The starting design is a nanobody that sits against helices and loops of its target, a carboxymuconolactone decarboxylase family protein.

Target sequence: MSQVELLTAEQAPLLAQPFYARGDPGPIVRALAHVPELMEPALSFIAAAFGPSQLDSRLKEIVVLRVSAANRCHYCIETHTGVAQRMCFSAEEIAALRREAPPPSAWGDVEHALLAFSDALSDHPDKATASLRPLFGEAEIVELVTVGSATIMLNRFATSLGLPA

Starting binder: QVQLVQSGGGLVQAGGSLRLSCAASVRIRNLLLIGWYRQAPGKQRELVADISDGGRKKYADSGKGRFTISRDNAKNTVYLQMNRLKPEDTAVYYCHALLYDYYPEEAWGQGTQVTVSS

Predicted complex (target, then binder):
């Protein structure tokens, strides 16, 4: 039940075509194709925030899925459940990230700090980094805040437009 | 489109060693993770080992203590060193990569047969 048409490659303007080159680019790209001047800056930011970095992508995925669950973004929850599966998170770990079960006993200080950060970020951003400071350097904290904030932005984008999972 | 080209493998006696290689068409640092799955006849494809962009390694129990994954970013190549091989390690081994450009994508190598004789 999307609120806008999700443009196919045939419908999308010429400037959007590079983003369709490898097949169906998904509903975020297909929605953004309505406003082609936003595509490159938005998609470049998303690619940078969620792409590889010195901060491990499994740690970032904890934040992405947990924030998405906190904001009840159906599209983001389902998409990132798939990513977590391909990163070989266990079913128990994924249930915890989705806020459907308690954290696994095997998780340590780093995972618990990321959960606390993720749970606080949307409603208490001024307090959210407290759990991170004992465990992460300043560059890592900035990156975690960036990833979490990009996740919130996408949670709102996907939910507002009714993007399908 | 990411291409993964595998090399290595073959026939080896039980107790022997093999080293598998997987070269990526993009820089390995541009991948969220890269690693190895295997599929024995009549069985489902299963994880063997992978390494993430931050360098964290994950190993399946079946190869624990015997297999080592490593990467060489300069050569865009990931390696699986398999020691003390057993007949039950006989399978087709597939290189696998996960990336996130505008959405999550995965790529698979062509497969490399490993046969461990008793």
């Amino acid at each position: 039940m999307s609120q806008v048409e999700l443009l196919t490659a045939e419908q999308a303007p010429l400037l959007a075509q590079p983003f369709y080159a490898r097949g169906d680019p998904g509903p975020i790209v297909r929605a953004l194709a309505h406003v082609p001047e936003l595509m490159e800056p938005a998609l470049s930011f998303i690619a940078a925030a969620f792409g590889p970095s010195q901060l491990d992508s499994r740690l970032k995925e904890i934040v992405v899925l947990r924030v998405s669950a906190a904001n009840r973004c159906h599209y983001c929850i389902e998409t990132h459940t798939g990513v977590a599966q391909r990163m070989c998170f266990s079913a128990e770990e994924i249930a915890a990230l989705r806020r459907e079960a308690p954290p696994p006993s095997a998780w340590g200080d780093v995972e618990h700090a990321l959960l606390a950060f993720s749970d606080a970020l949307s409603d208490h951003p001024d307090k959210a980094t407290a759990s991170l400071r004992p465990l992460f350097g300043e560059a890592e904290i900035v990156e975690l805040v960036t990833v979490g904030s990009a996740t919130i932005m996408l949670n709102r984008f996907a939910t507002s437009l009714g993007l399908p999972a | 489109q990411v291409q993964l080209v595998q090399s290595g493998g073959g026939l080896v006696q039980a107790g022997g060693s093999l080293r598998l290689s997987c070269a990526a068409s993009v820089r390995i640092r541009n991948l969220l993770l890269i690693g190895w799955y295997r599929q024995a006849p009549g069985k489902q494809r299963e994880l063997v080992a992978d390494i993430s962009d931050g360098g964290r390694k994950k190993y399946a129990d079946s190869g624990k203590g015997r297999f080592t994954i490593s990467r060489d970013n300069a050569k865009n190549t990931v390696y699986l060193q398999m020691n003390r091989l057993k007949p039950e390690d006989t399978a087709v081994y597939y290189c696998h990569a996960l990336l996130y450009d505008y959405y999550p994508e995965e790529a698979w190598g062509q497969g490399t047969q490993v046969t461990v004789s008793s």

Numbering runs sequentially along each chain, without an antibody scheme. The binder's CDR1 loop lies against target Pro52 and Met87, CDR2 meets target Asp56, Ser57 and Arg58, and CDR3 spreads from target Phe19 and Arg22 to Arg86. All structures here are modelled, and the binding effects are predicted from them, not measured. Each variant adds mutations to the parent, the best binder so far.

Binder Leu99 only grazes target Arg22. If you try Leu99Thr, what outcome do you anticipate?

Result: Essentially no predicted change, so the parent stays. Thr99 makes no steady contact, suggesting that this side chain contributes little.

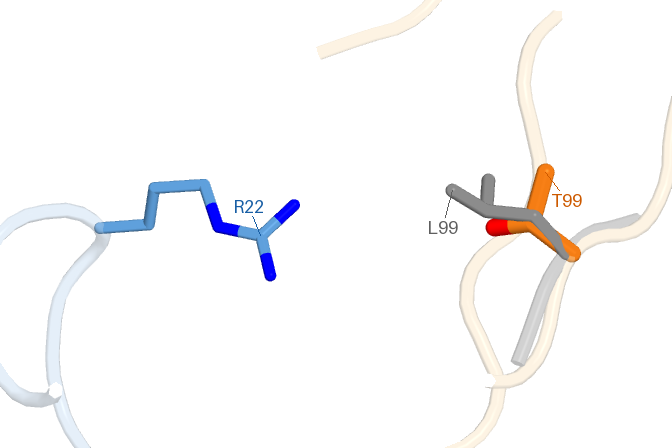
Leu99Thr near target Arg22, with the old side chain gray, the new one orange and target residues blue. Here and below, any dashes link polar atoms that lie close in one sampled model; the text counts only contacts that most of the models share.

Binder Arg56, in CDR2, rests against target Asp56. Does Arg56Ser lose or gain affinity?

Result: It gains predicted affinity and becomes the parent. Ser56 hydrogen-bonds to target Asp56 and Arg58, with backbone bonds to both as well. A small, neutral side chain probably fits better beside the target's arginine.

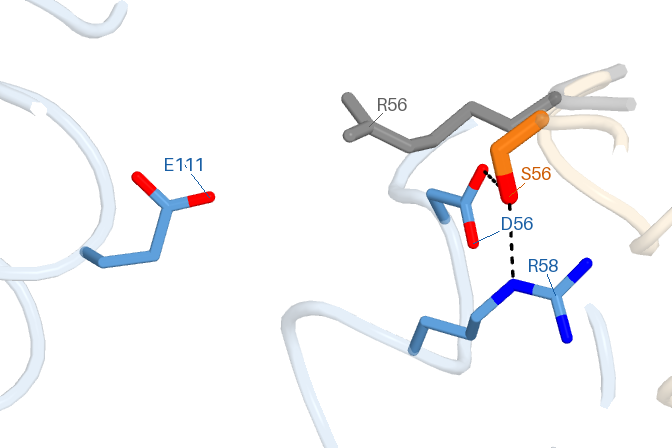
Arg56Ser with target Asp56, Arg58 and Glu111.

In CDR3, Asp101 forms a salt bridge with target Arg22, and Pro104 touches target Thr79 and Val83. Is Asp101Gly/Pro104Ile a stronger binder?

Result: No, it is predicted to bind about as well and is set aside. Ile104 keeps the contact with target Val83, while Gly101 gives up the salt bridge, which may therefore be dispensable.

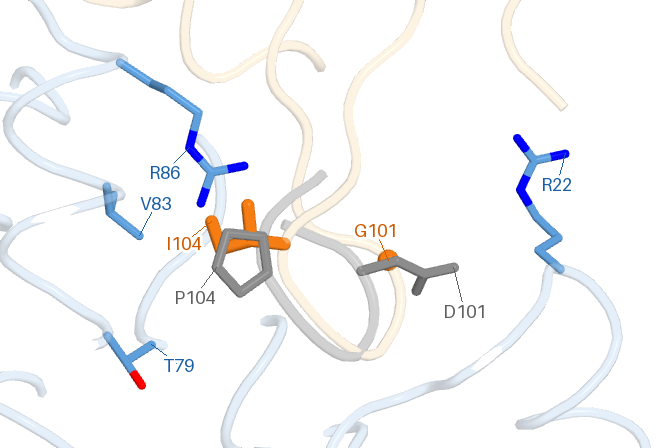
Asp101Gly/Pro104Ile with target Arg22, Thr79, Val83 and Arg86.

Binder Gly54 skims target Gln54 and Asp56, while binder Glu105 pairs with target Arg22. How does Gly54Arg/Glu105Arg alter recognition?

Result: Predicted recognition is unchanged, and the parent stays. Arg54 lies along target residues 54 to 56 and gains a hydrogen bond, but Arg105 puts a positive charge beside target Arg22. The effects may cancel, or both may be small.

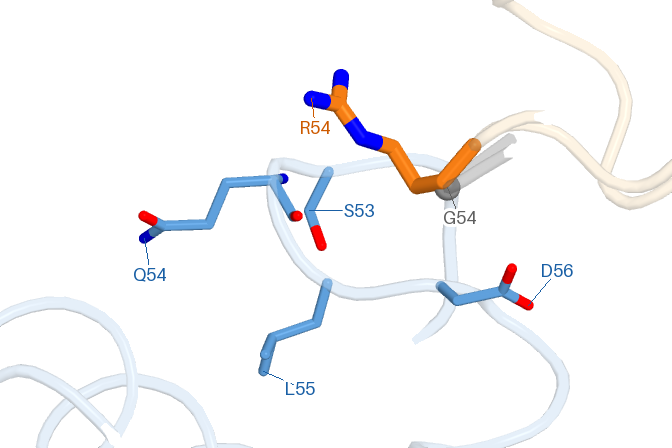
Gly54Arg with target Ser53, Gln54, Leu55 and Asp56.

Arg29 in CDR1 brushes target Pro52, and Leu98 in CDR3 leans on target Arg86 and Met87. What would you expect from Arg29Ile/Leu98Gln?

Result: A large predicted decline, so neither mutation is kept. Ile29 remains peripheral, while Gln98 hydrogen-bonds to target Arg86 but leaves Met87. Lost hydrophobic packing at binder position 98 is the likelier cause, though it is not tested alone.

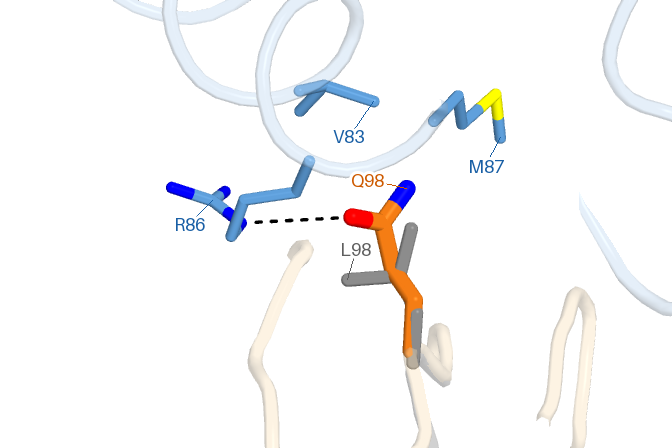
Leu98Gln with target Val83, Arg86 and Met87.

Leu32 in CDR1 nestles among target Gly51, Pro52, Ser57 and Met87. Does Leu32Arg raise or lower affinity?

Result: Predicted affinity falls sharply, and leucine stays. Arg32 reaches target Glu61 for a salt bridge but retains only Ser57 of its former neighbours. The charge pair apparently cannot replace a snug nonpolar fit.

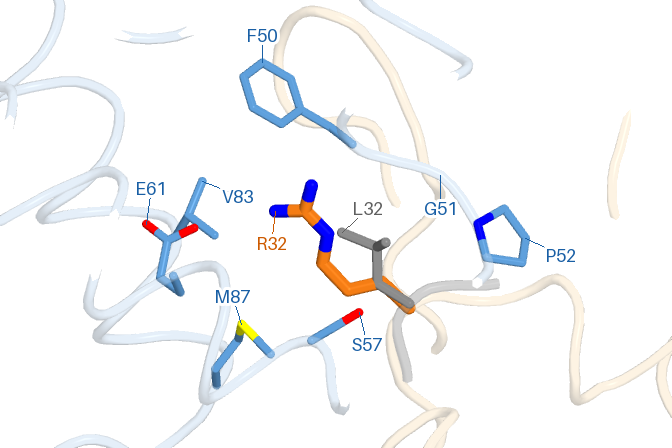
Leu32Arg with target Gly51, Pro52, Ser57, Glu61 and Met87.

Binder Arg29 has only a glancing contact with target Pro52. Does Arg29Tyr make a stronger binder?

Result: No, modelled binding is about the same, and the parent stays. Tyr29 is just as marginal, which suggests a tolerant position at the edge of the interface.

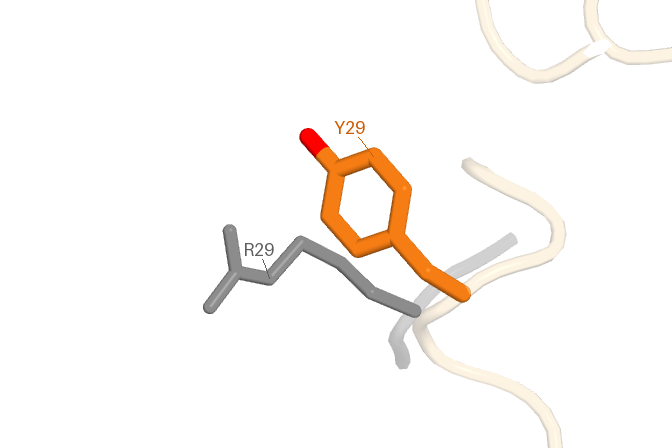
Arg29Tyr, with no target residue close enough to be drawn.

Binder Leu32 touches target Gly51, Pro52, Ser57 and Met87, and its neighbour Leu33 shares that methionine. How does Leu32Ile/Leu33Ile affect recognition?

Result: Predicted recognition improves, and this becomes the parent. Both isoleucines keep the same partners. Elsewhere, binder Tyr100 gains packing and a hydrogen bond with target His80, and binder Tyr102 reaches target Val29. The different branching may subtly reseat the binder, but neither mutation can be credited alone.

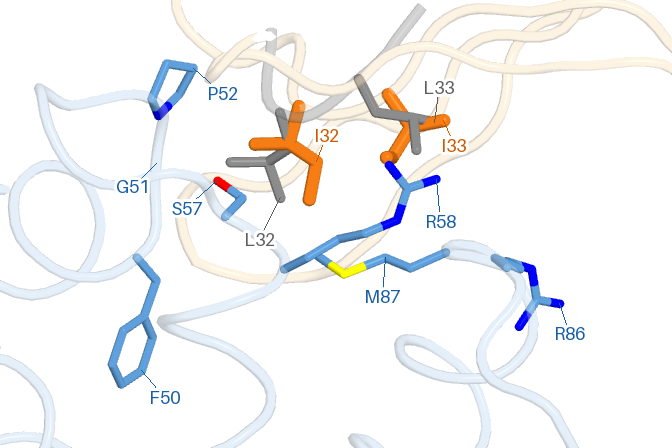
Leu32Ile/Leu33Ile with target Gly51, Pro52, Ser57 and Met87.

Leu31 in CDR1 scarcely reaches target Pro52, while Tyr103 in CDR3 rests on target Pro25. What do you anticipate from Leu31Ile/Tyr103Phe?

Result: Essentially no computed change, so the parent stays. Ile31 remains marginal, and Phe103 lightly brushes target Pro25, Gly26 and Tyr75. Both mutations largely preserve side-chain character, which may explain the tolerance.

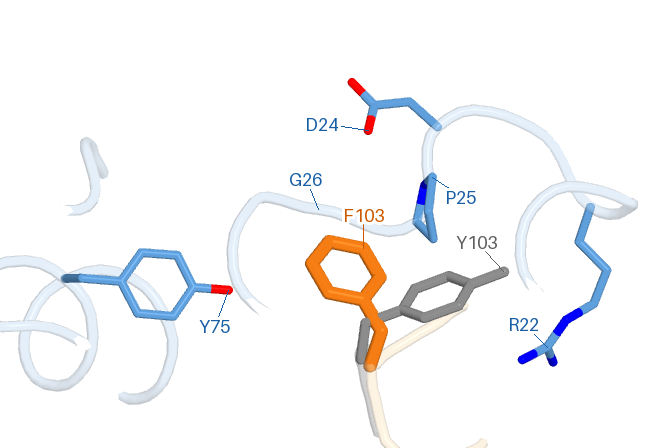
Tyr103Phe with target Arg22, Asp24, Pro25, Gly26 and Tyr75.

Binder Ile33 touches target Met87. In CDR2, Asp53 meets target Pro52 and hydrogen-bonds to Ser57, while Lys58 lies against target Arg58 and Cys88. Does Ile33Leu/Asp53Phe/Lys58Leu lose or gain affinity?

Result: It loses a great deal of predicted affinity and is dropped. Leu33 still touches target Met87, and Leu58 keeps only target Arg58. Phe53 contacts target Pro52 and Ser53 but cannot reproduce the hydrogen bonds, and binder Ser56 loses backbone bonds too. Disruption of this polar network is a plausible cause.

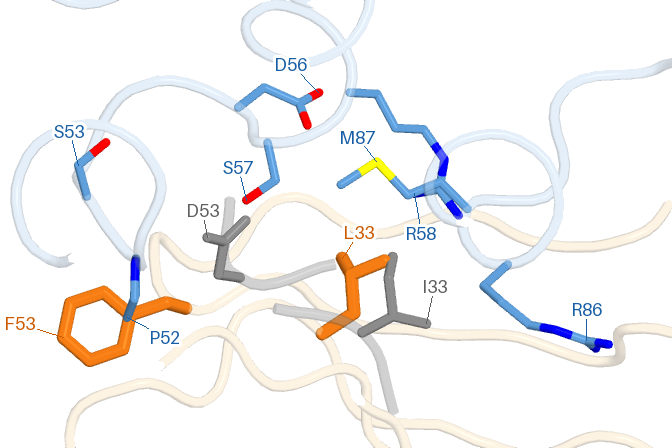
Ile33Leu/Asp53Phe with target Pro52, Ser53, Ser57 and Met87.

Asp50 in CDR2 forms a salt bridge with target Arg58. Binder Asp101 pairs with target Arg22 and touches Ala47, and binder Pro104 meets target Thr79 and Val83. Is Asp50Ile/Asp101Tyr/Pro104Leu a stronger binder?

Result: Yes, it is predicted to be stronger and becomes the parent. Ile50 takes over from binder Ile33 against target Met87, Tyr101 lies along target Arg22, and Leu104 just grazes target Val83. Binder Tyr100 also gains target Ala47 and Gly51. New packing seems to outweigh the lost salt bridges, although the three contributions are not separated here.

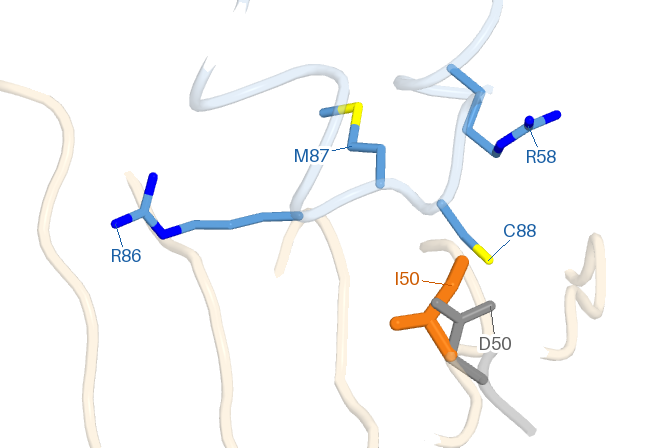
Asp50Ile with target Arg58, Arg86, Met87 and Cys88.

Binder Asp53 hydrogen-bonds to target Ser57 beside the like-charged Asp56. Binder Tyr103 bonds to the backbone of target Phe19 and touches Pro25 and Val29. How does Asp53Asn/Tyr103Ser change recognition?

Result: Predicted recognition worsens greatly, and the parent stays. Asn53 hydrogen-bonds to target Ser53, Leu55 and Ser57, whereas Ser103 has no lasting contact. Losing the aromatic ring is the more apparent explanation, but the charge at binder position 53 could also matter.

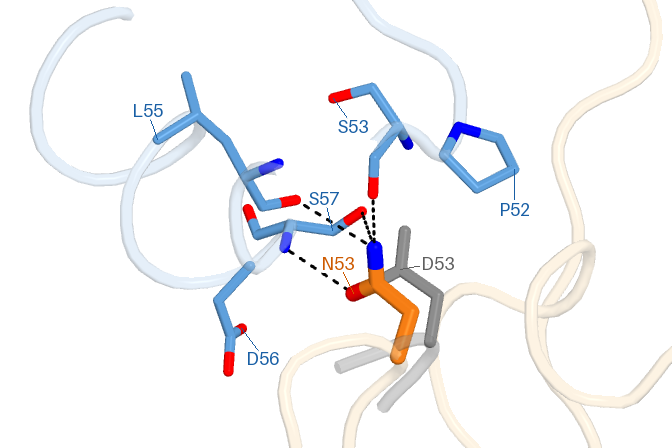
Asp53Asn with target Pro52, Ser53, Leu55, Asp56 and Ser57.

Binder Leu98 leans on target Arg86, and binder Tyr102 sits among target Phe19, Glu40 and Leu43. What outcome would you expect from Leu98Lys/Tyr102Ser?

Result: A steep predicted decline, and the variant is dropped. The binder cannot be placed reliably, so its new contacts are unknown. A lysine near the target's arginine and the removal of a large ring could each be costly.

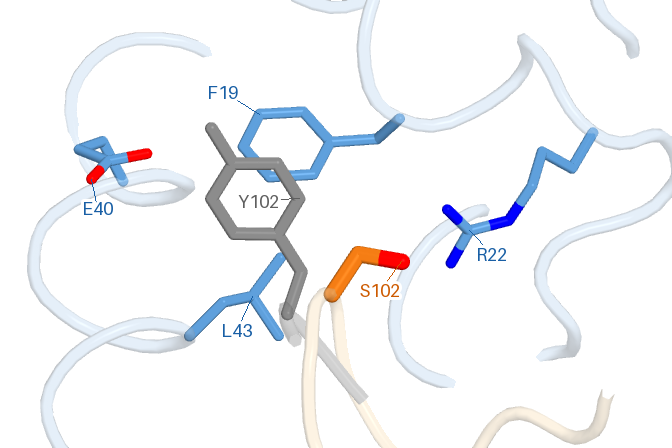
Tyr102Ser with target Phe19, Arg22, Glu40 and Leu43.

Binder Ile50 touches target Met87, binder Tyr59 skims target Cys88, and binder Tyr102 meets target Phe19, Glu40 and Leu43. Does affinity rise or fall with Ile50Asp/Tyr59Ala/Tyr102Lys?

Result: Predicted affinity falls, so the parent stays. Asp50 regains its salt bridge to target Arg58, Ala59 remains marginal, and Lys102 pairs with target Glu40 while still touching Phe19. These charge pairs probably fail to repay the packing given up at the two positions.

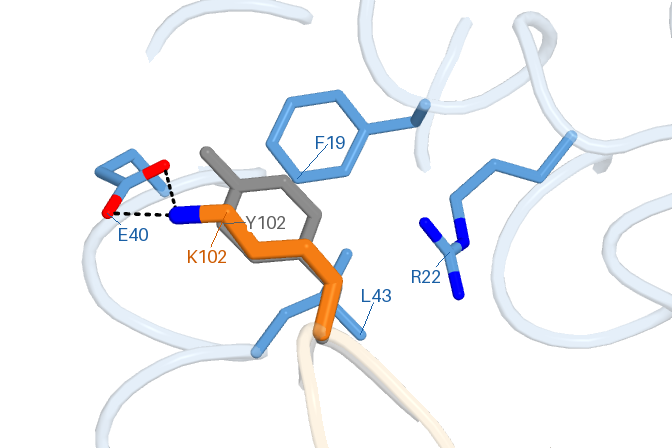
Tyr102Lys with target Phe19, Arg22, Glu40 and Leu43.

In CDR3, Leu98 touches target Arg86, Glu106 forms a salt bridge with that arginine, and Tyr100 covers target Ala47, Phe50 and Gly51. Does Leu98Val/Tyr100Val/Glu106Ser bind more strongly?

Result: No, it is predicted to be much weaker and is not kept. The valines retain the same partners, but Ser106 makes no stable contact. The lost salt bridge, the smaller packing surfaces, or both may be responsible.

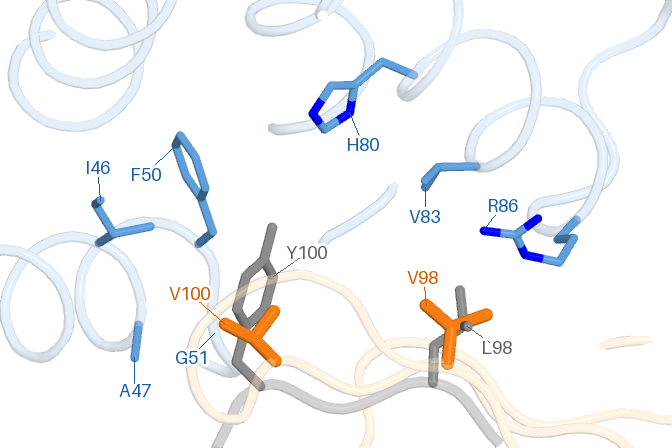
Leu98Val/Tyr100Val with target Ala47, Phe50, Gly51 and Arg86.

Binder Ile50 rests against target Met87. How does Ile50Glu alter recognition?

Result: Modelled recognition becomes far worse, and isoleucine stays. Glu50 touches target Cys88 instead, without the salt bridge to target Arg58 that aspartate makes, and binder Ser52 loses contact with that arginine. An unpaired charge seems poorly suited to this spot.

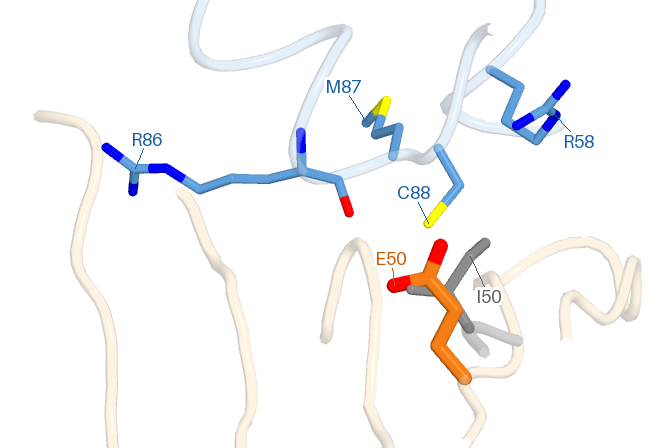
Ile50Glu with target Arg58, Arg86, Met87 and Cys88.

Binder Leu31 only brushes target Pro52. If you try Leu31Asp, what do you anticipate?

Result: A predicted decline, so the parent stays. Asp31 is equally peripheral, while binder Ser52 loses target Arg58 and binder Ile33 regains target Met87. These small shifts do not clearly explain the outcome.

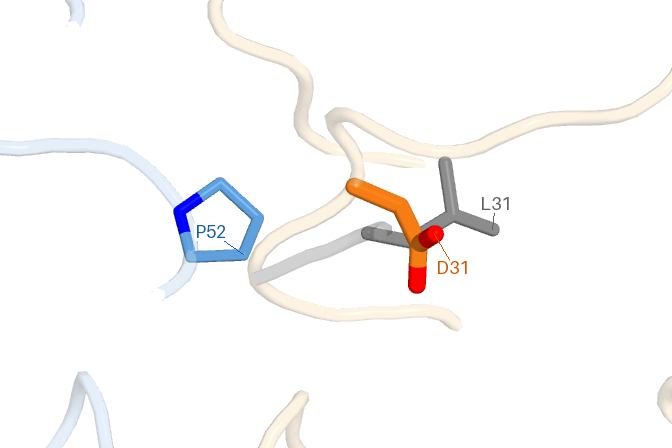
Leu31Asp near target Pro52.

Binder Tyr101 lies along target Arg22. Does Tyr101Asp lose or gain affinity?

Result: Neither gain nor loss is predicted, and tyrosine stays. Asp101 restores the salt bridge to target Arg22, which appears to serve as well as the ring. This suggests that the earlier gain from Asp50Ile/Asp101Tyr/Pro104Leu owes more to position 50 or 104.

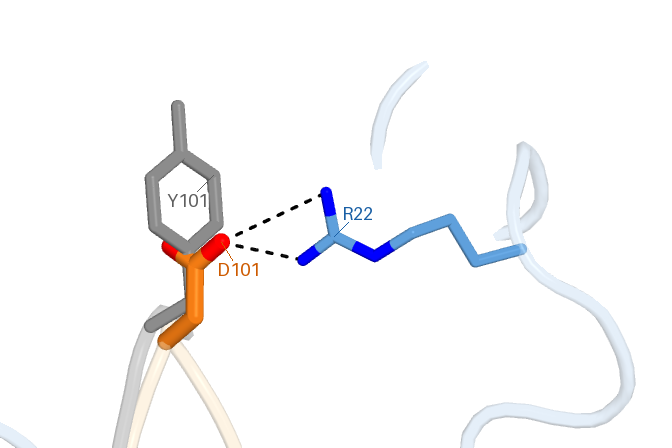
Tyr101Asp near target Arg22.

The best design overall carries Leu32Ile/Leu33Ile/Asp50Ile/Arg56Ser/Asp101Tyr/Pro104Leu. It is predicted to bind far better than the start, and its interface is modelled with confidence.

Final binder: QVQLVQSGGGLVQAGGSLRLSCAASVRIRNLIIIGWYRQAPGKQRELVAIISDGGSKKYADSGKGRFTISRDNAKNTVYLQMNRLKPEDTAVYYCHALLYYYYLEEAWGQGTQVTVSS

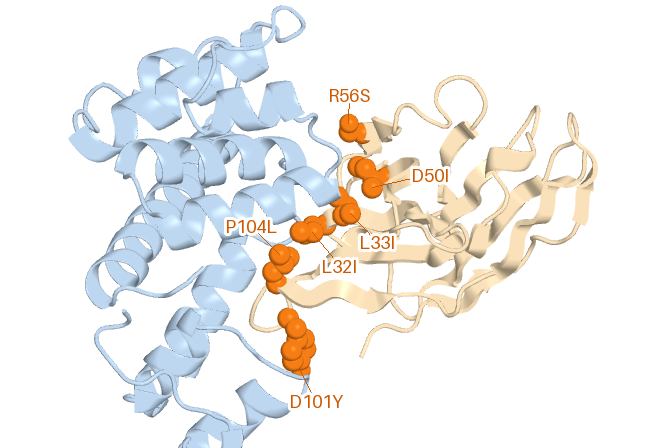
The whole final complex, with the target pale blue, the binder pale orange and side chains that differ from the start as orange spheres.

Against this target, the predictions favor branched hydrophobic side chains at binder positions 32, 33 and 50, around target Ser57 and Met87. Beside them, they favor small polar residues, with binder Ser52 and Asp53 hydrogen-bonding to target Asp56 and Ser57, and serine preferred over arginine at binder position 56.

In CDR3, the favored designs keep Leu98 and Glu106 against target Arg86, along with aromatic rings at position 100 by target Phe50, at 102 by target Phe19 and Leu43, and at 103 by target Pro25. That evidence comes from combined mutations, so each residue's share is uncertain. Binder positions 29, 99 and 101 appear more forgiving.

The predictions argue against arginine at binder position 32, glutamate at 50 and aspartate at 31, and more tentatively against shrinking the rings at 100, 102 and 103 or putting a bulky nonpolar residue at 53. Where a hydrophobic side chain already fits snugly, they favor keeping it over trading it for a salt bridge.